The target is a transposase from Bacillota, possibly a single domain of it.

Target sequence: MAKYSPEFKLHVVNEYLQGTLGYRLLAKKYQMSSPSPIKDWVRQYDQNGKSGLEPKENQGYTGEFKLNVLNSMKAPGASYSQTAIHFGISETGTIANWNAILLKEGGRGII

Starting antibody Fv (H: marks heavy-chain and L: light-chain residues, numbered sequentially along each chain; target residues have no prefix): VH: EVQLQQSGPELVKPGASVKISCKASGYSFTLHNINWMKQSPEKSLEWIGEIGPRDDTRTDNQKFKAKATLTVDKSSSTAYMQLKSLTSEDSAVYYCARGEFGYWGQGTSVTVSS VL: DIVLTQSPASLAVSLGQRATISCRASESLLDGYIELLQWYQQKPGQPPKVLIYAADELQSGVPARFSGSGSGTDFSLNIHPVEEDDIAMYFCQQILTKPYTFGGGTKLEIK

Predicted complex (target, then binder):
């Protein structure tokens, strides 16, 4: 679904930040049809660091907020649906995804 | 618009030091390195080095490593180059330029006279 | 260090004619799909002004009578038709490998 991997975006952003090549030259170097995606990636990285280059479903929430949501799931009888309603999250799939990442990568993966 | 405004001309004695400033405006200062160049009176151009304002990373032309010190002040969006132990061979116009060399400062003339 | 050799050192051209300036590099300047050579114009008392990026890309605001060509180690700047405003020094620069280096310059005069 995503046209460019987070790893490729980070590579290009890091090359941009070394300061030698501008957006147009980088687009040409990597055979991109437009420099616009690179401009967006640099802005996203400047605002949010590496996490700003991740898929959208993992953006828009702080790591602290995500961990608070997941900690509430430890209560007996907790459900993704009830938790989503409690925290004002529109889709229960979002919390399920955070929980899967927590189990695989620990708290570092959530942040 | 992107601008790089350099400090004014310097007339100095041999052995002295001078610090040239390059104030940037019109862009996000931390997103672009600053390069420094020397242009001798006979118009030859030499790259002195670069400095990254985000992490202060320097890369120096070995020829100028002992002569020039590059620094930045992020809070004022200003890059600096200090030239030390000046001799007549250091008399030149010095330029700053943004990383891709599309934008140059107006130049700073340094004249070393005895 | 990459050495850039410009020729000629001085060039006198009639108004309306073609001026061609050569820049030869001691090593290939190719990086991926781009040639990392730039051309500059410098008038007395002014900083260098970039004319051409990536060997053949015209800088925004530069008249179309300026053009660049070449690849690998051999590059040319072409000015046609030459106008009085073109009296200046011209430099090539490589930005492939640090230390970045410049050609020795070419003085363009009107005869």
């Amino acid at each position: 679904m995503a046209k460019y991997s987070p790893e490729f975006k980070l590579h290009v952003v890091n090359e941009y930040l070394q300061g030698t090549l501008g957006y147009r030259l980088l687009a040409k170097k990597y055979q991109m049809s437009s420099p616009s995606p690179i401009k967006d990636w640099v802005r996203q990285y400047d605002q949010n660091g590496k996490s700003g280059l991740e898929p959208k479903e993992n953006q828009g929430y702080t790591g602290e907020f995500k961990l608070n949501v997941l900690n509430s799931m430890k209560a007996p009888g907790a459900s993704y649906s009830q938790t989503a309603i409690h925290f004002g999250i529109s889709e229960t799939g979002t919390i399920a995804n955070w929980n899967a990442i927590l189990l695989k990568e620990g708290g570092r993966g959530i942040i | 618009e992107v601008q790089l405004q350099q400090s004014g001309p310097e007339l100095v004695k041999p052995g002295a030091s001078v610090k040239i400033s390059c104030k940037a405006s019109g862009y996000s200062f931390t997103l672009h390195n600053i390069n420094w160049m020397k242009q001798s009176p006979e118009k030859s151009l030499e790259w002195i080095g670069e400095i990254g304002p985000r992490d202060d990373t320097r890369t120096d032309n070995q020829k100028f490593k002992a002569k020039a010190t590059l620094t930045v002040d992020k809070s004022s969006s200003t890059a600096y180059m200090q030239l030390k132990s000046l001799t007549s061979e250091d008399s030149a116009v010095y330029y700053c330029a943004r990383g891709e060399f599309g934008y140059w400062g107006q130049g700073t003339s340094v004249t070393v006279s005895s | 260090d990459i050495v850039l050799t410009q020729s000629p050192a001085s060039l006198a051209v009639s108004l309306g004619q073609r001026a061609t300036i050569s820049c030869r590099a001691s090593e290939s300047l190719l990086d991926g799909y781009i040639e990392l050579l730039q051309w500059y114009q410098q008038k007395p008392g002014q900083p260098p002004k970039v004319l051409i990026y990536a060997a053949d890309e015209l800088q925004s605001g530069v008249p179309a009578r300026f053009s660049g060509s070449g690849s690998g180690t051999d590059f040319s700047l072409n000015i046609h038709p030459v106008e009085e405003d073109d009296i200046a020094m011209y430099f090539c620069q490589q930005i492939l490998t640090k230390p970045y280096t410049f050609g020795g310059g070419t003085k363009l005069e009107i005869k």

All structures here were computed, and every change in binding is a prediction rather than a measurement.

The first mutant combined H:R54K in CDR-H2 with L:I34M in CDR-L1 and was predicted to bind worse than the starting design. Neither antibody could be placed reliably on the target, so contacts offered no explanation. The starting design remained the reference, the best so far, on which each mutant was built.

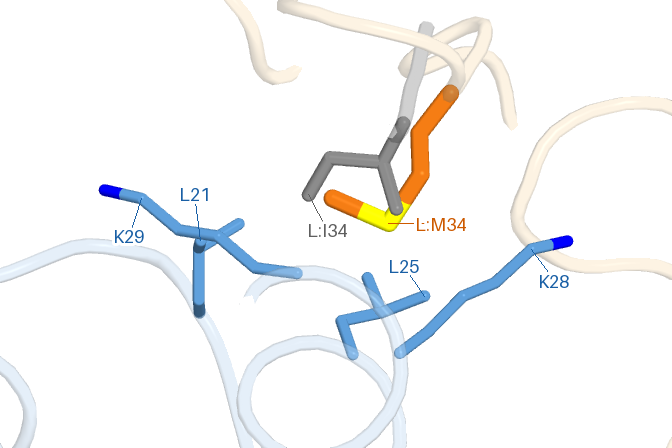
L:I34M with target L21, L25, K28 and K29; in close-ups the old side chain is gray, the new one orange and the target's residues blue. Here and below, any dashes link polar atoms that lie close in one sampled model; some don't hold up in repeat predictions, and the text doesn't count them.

H:E100H, in CDR-H3, left predicted binding about the same. The histidine lay against Y16 and the target's G19–G22 loop, hydrogen-bonding to the loop's backbone. These contacts brought no clear advantage over the poorly defined reference, and the mutation was not kept.

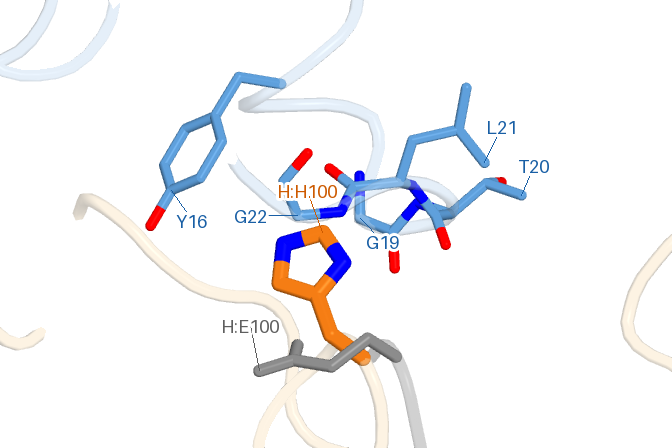
H:E100H with target Y16, G19, T20, L21 and G22.

Pairing H:S28T in CDR-H1 with L:Y53T in the framework made little predicted difference. H:T28 found no lasting contact and the short L:T53 only grazed L25, so neither seemed to offer much grip. Both were dropped.

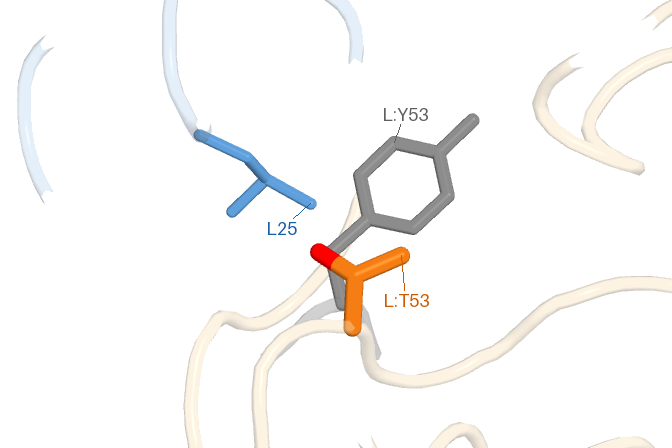
L:Y53T with target L25.

L:Y33R, in CDR-L1, was predicted to boost binding. Where the reference had no dependable placement, the arginine lay against Q31, in a target loop, and hydrogen-bonded to it. Its long reach and hydrogen-bond donors suit a glutamine and may have helped anchor the antibody. This mutant became the reference.

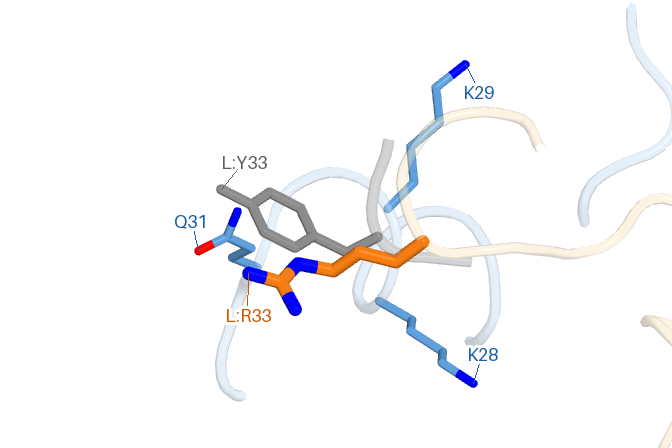
L:Y33R with target K28, K29 and Q31.

With H:E50M in CDR-H2, the antibody was predicted to bind better. The glutamate had only brushed Q18, whereas methionine rested on G19; a flexible, uncharged side chain plausibly fits better against the backbone that glycine leaves exposed. Nearby, H:N33 traded its hydrogen bond to the Q18 backbone for bonds to the L17 and G19 backbone. The H:L31 backbone bonded to Y16, while packing of H:L31 on L17 and H:H32 on Y16 was lost. The mutation was kept.

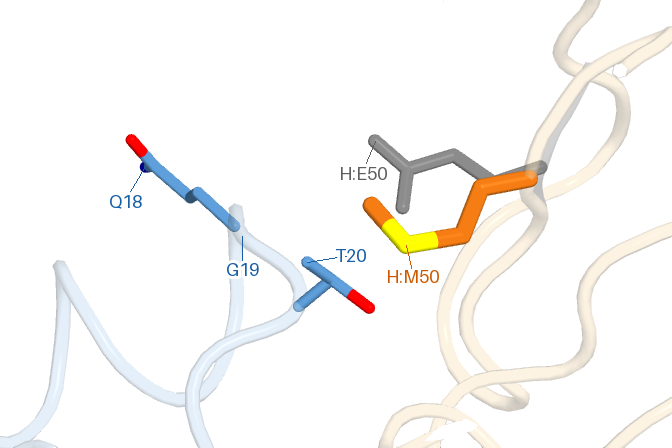
H:E50M with target Q18, G19 and T20, the earlier binder superimposed on the mutant's pose.

Together, H:L31G in CDR-H1 and H:E100D in CDR-H3 were predicted to diminish binding. Glycine kept the backbone bond to Y16 but lost leucine's packing on V42 and D46. The shorter aspartate only skimmed T20 and G22, where glutamate had rested on G22. Either loss could have outweighed the new H:N35 hydrogen bond to T20 and H:R54 packing on D46. The pair was discarded.

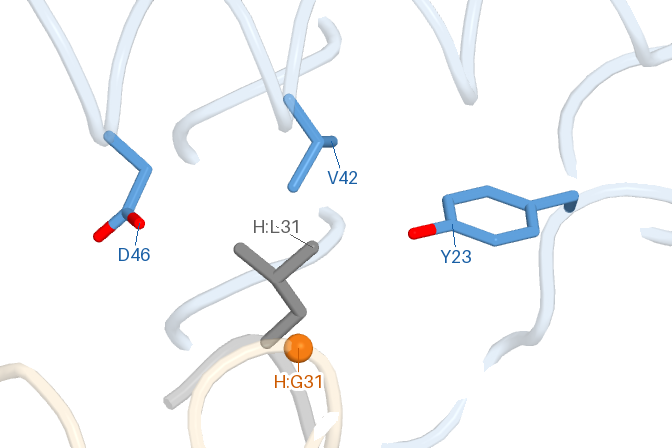
H:L31G with target Y23, V42 and D46.

The CDR-H1 mutant H:H32F was predicted to bind worse and was set aside. Histidine had hydrogen-bonded to Y16; phenylalanine, whose ring has no polar atoms, lay against Y23 instead. The lost bond may have contributed in this pose.

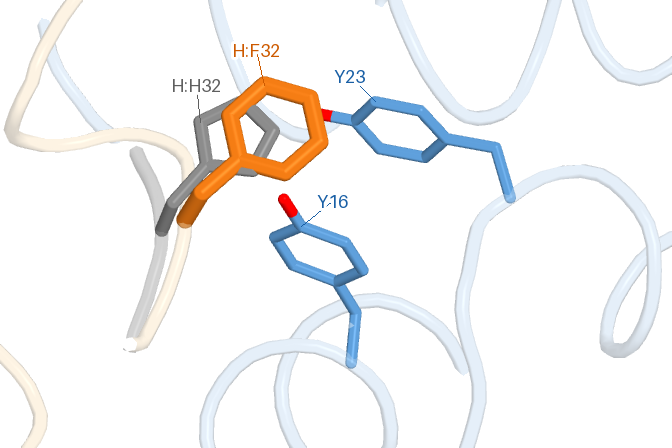
H:H32F with target Y16 and Y23.

H:E100P in CDR-H3 plus L:L36Y in CDR-L1 was predicted to boost binding. Proline sat on T20, where glutamate had sat on G22, and may have stiffened the CDR. Tyrosine preserved leucine's packing on L21 and added a hydrogen bond to K29. The pose shifted: H:H32 now packed on Y16, L:I34 reached L25, and H:N33 bonded to the backbone of Q18 instead of G19. The H:L31 and H:H32 hydrogen bonds to Y16 disappeared. Neither mutation could be credited alone, and both entered the reference.

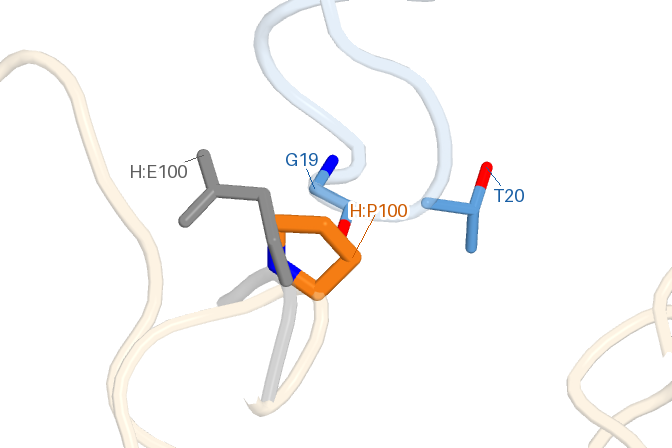
H:E100P with target G19 and T20, the earlier binder superimposed on the mutant's pose.

Tried on this new reference, H:H32F was again predicted to diminish binding and was not retained. Both rings packed on Y16, so the contacts did not explain the result, and a lost hydrogen bond could not be the whole story at this position.

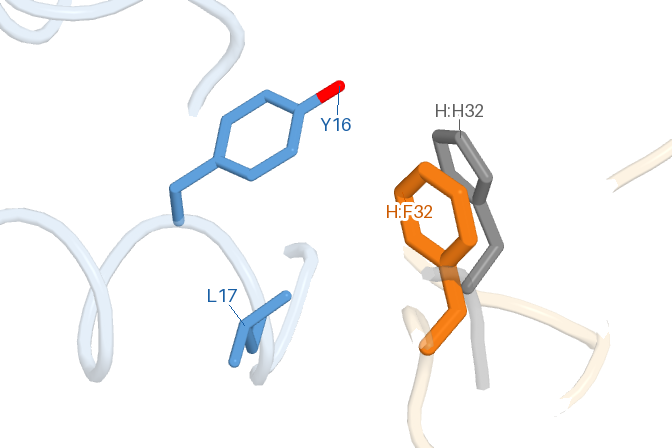
H:H32F with target Y16 and L17.

For H:R54Y in CDR-H2, predicted binding was essentially unchanged. Arginine had lain against Y45 and formed a salt bridge with D46, while tyrosine held no stable contact. A new hydrogen bond from L:R33 to the K29 backbone may have compensated, or the bridge may have been worth little. The arginine stayed.

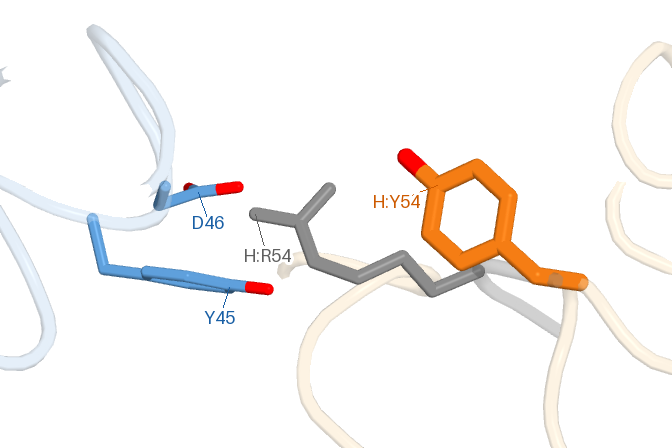
H:R54Y with target Y45 and D46.

A mutant carrying H:H32F and, in CDR-L1, L:G32L was predicted to bind worse. Phenylalanine still packed on Y16, and leucine pressed on K29, which glycine had hardly reached. L:R33 gained a hydrogen bond to the K29 backbone and L:Y36 one to E15, but H:L31 left V42 and H:N33 lost its bonds to the L17 and Q18 backbone. H:H32F was unfavorable by itself, so the leucine's effect remained uncertain. Neither was kept.

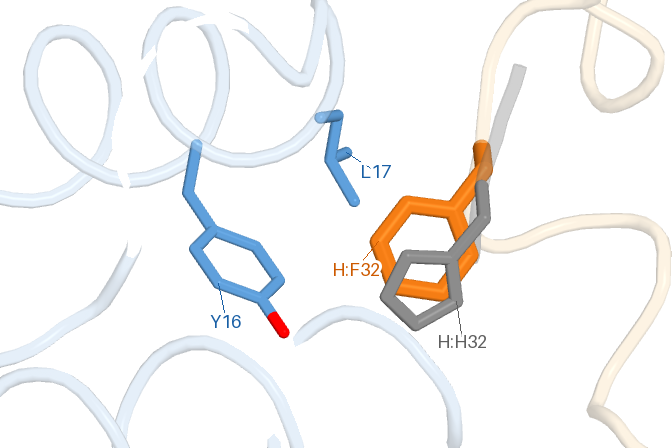
H:H32F with target Y16 and L17.

H:G99P, in CDR-H3, had no clear effect on predicted binding. Proline turned a glancing contact with G19 into proper packing, and H:T30 gained a hydrogen bond to D46, but H:N33 lost its bond to the Q18 backbone. The changes may have cancelled out, and the reference stood.

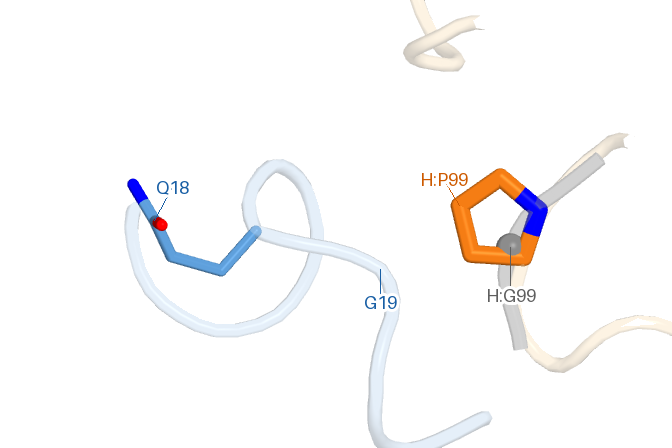
H:G99P with target Q18 and G19.

The combination of framework L:Y53E and CDR-L3 L:K98Y was predicted to bind about as well as the reference and was not adopted. Glutamate kept tyrosine's contact with L25 but not its hydrogen bond to R24, while neither residue at L:98 engaged the target. Perhaps in compensation, H:H32 bonded to Y16 and L:E57 packed on L25.

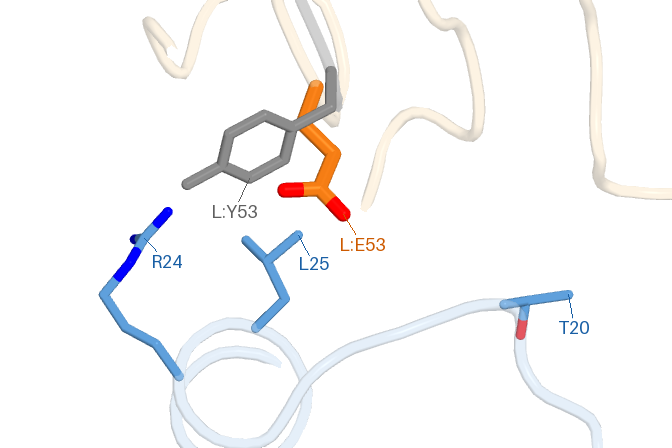
L:Y53E with target T20, R24 and L25.

L:Y36S, in CDR-L1, was predicted to diminish binding. Serine lost both the packing on L21 and the hydrogen bond to K29. A hydroxyl alone was apparently not enough without the ring that covered L21 and carried it out to the lysine. Tyrosine was retained.

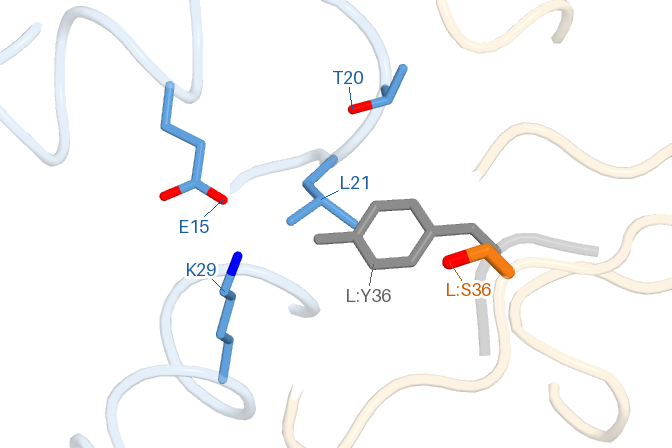
L:Y36S with target E15, T20, L21 and K29.

Predicted binding held level with H:T30R in CDR-H1 and L:D31G in CDR-L1. Arginine packed and formed a salt bridge with D46, which threonine had only grazed, while glycine gave up aspartate's bridge to K29. L:R33 also bonded to the K29 backbone, and H:H32 came off Y16. One charge pair may simply have replaced another, and the reference was unchanged.

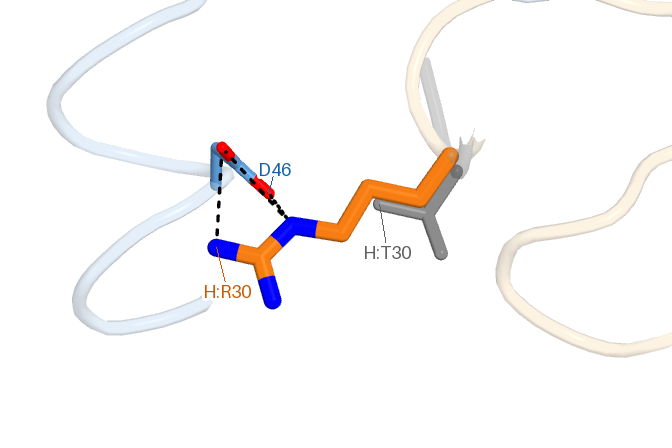
H:T30R with target D46.

With L:I34D in CDR-L1 and L:E57Q in CDR-L2, the antibody was predicted to bind far worse. Isoleucine had nestled among L21, L25, K28 and K29, and glutamate had formed salt bridges with R24 and K28. The mutant could not be positioned reliably and was rejected. Putting a charge against the leucines and removing one that paired with basic residues could each have been costly.

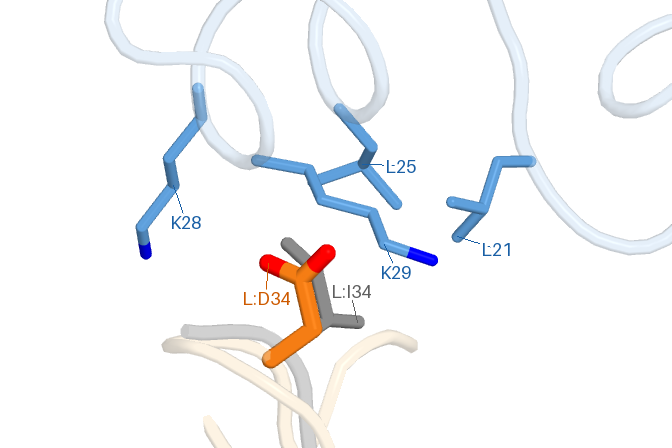
L:I34D with target L21, L25, K28 and K29, the mutant superimposed on the reference's pose.

L:I34T with framework L:Y53Q produced little change in predicted binding. Threonine kept only L21 of isoleucine's partners, and glutamine stayed on L25 without the bond to R24. L:A54 left L25, but L:E57 packed there, L:Y36 reached T20 and H:H32 bonded to Y16. A smaller uncharged residue thus seemed tolerable at L:34, at least in this pairing. Neither mutation was carried forward.

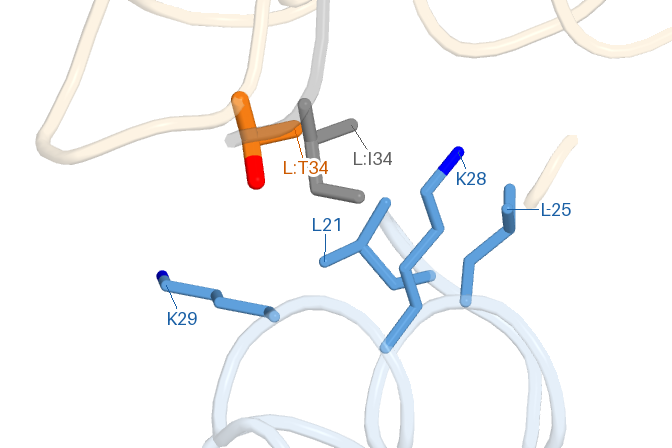
L:I34T with target L21, L25, K28 and K29.

H:S28R in CDR-H1 together with L:E57D in CDR-L2 was predicted to bind better. Serine had scarcely reached D46, whereas the long, positive arginine packed against it and formed a salt bridge. Aspartate kept the bridge to R24, lost the one to K28 and settled against L25. L:R33 gained a hydrogen bond to the K29 backbone, while L:I34 left L25 and L:Y53 lost its bond to R24. The new bridge plausibly helped, though the mutations were not tested separately. Both were kept.

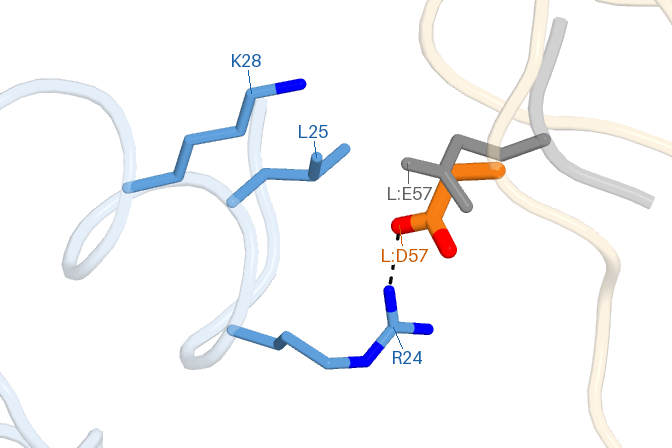
L:E57D with target R24, L25 and K28.

That mutant was the best design overall, carrying H:S28R, H:E50M, H:E100P, L:Y33R, L:L36Y and L:E57D. It was predicted to bind far better than the start, with moderate confidence in the modelled interface.

Final sequence: VH: EVQLQQSGPELVKPGASVKISCKASGYRFTLHNINWMKQSPEKSLEWIGMIGPRDDTRTDNQKFKAKATLTVDKSSSTAYMQLKSLTSEDSAVYYCARGPFGYWGQGTSVTVSS VL: DIVLTQSPASLAVSLGQRATISCRASESLLDGRIEYLQWYQQKPGQPPKVLIYAADDLQSGVPARFSGSGSGTDFSLNIHPVEEDDIAMYFCQQILTKPYTFGGGTKLEIK

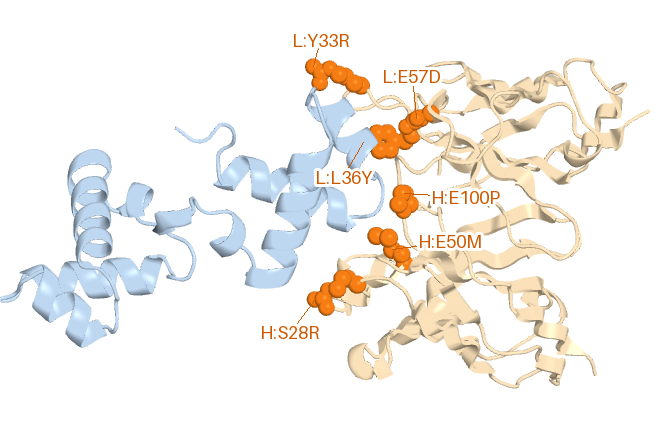
The whole final complex, with the target pale blue, the binder pale orange and side chains that differ from the start as orange spheres.

For this target, the predictions favored a light chain that covered the hydrophobic L21 and L25 and offered polar partners to the residues around them. That meant tyrosine at L:36 for L21 and K29, an uncharged side chain such as isoleucine at L:34, an acid at L:57 for R24, and arginine at L:33 for Q31 and the K29 backbone. L:Y53 and L:A54 lay on L25, although L:53 tolerated substitutions.

On the heavy chain, the favored design met the acidic D46 with arginines at H:28 and H:54, the latter apparently replaceable. It had leucine at H:31 against V42, histidine at H:32 against Y16, and asparagine at H:33 bonded to the Q18 backbone. Near the G19–G22 loop it had uncharged residues in place of glutamates: methionine at H:50, and proline at H:100, which shared T20 with L:I95.

The predictions argued against phenylalanine at H:32 and serine at L:36. They also disfavored shortening H:31 and H:100 together and, most strongly, charging L:34 while neutralizing L:57. New contacts alone did not guarantee better predicted binding, and they often came with losses elsewhere.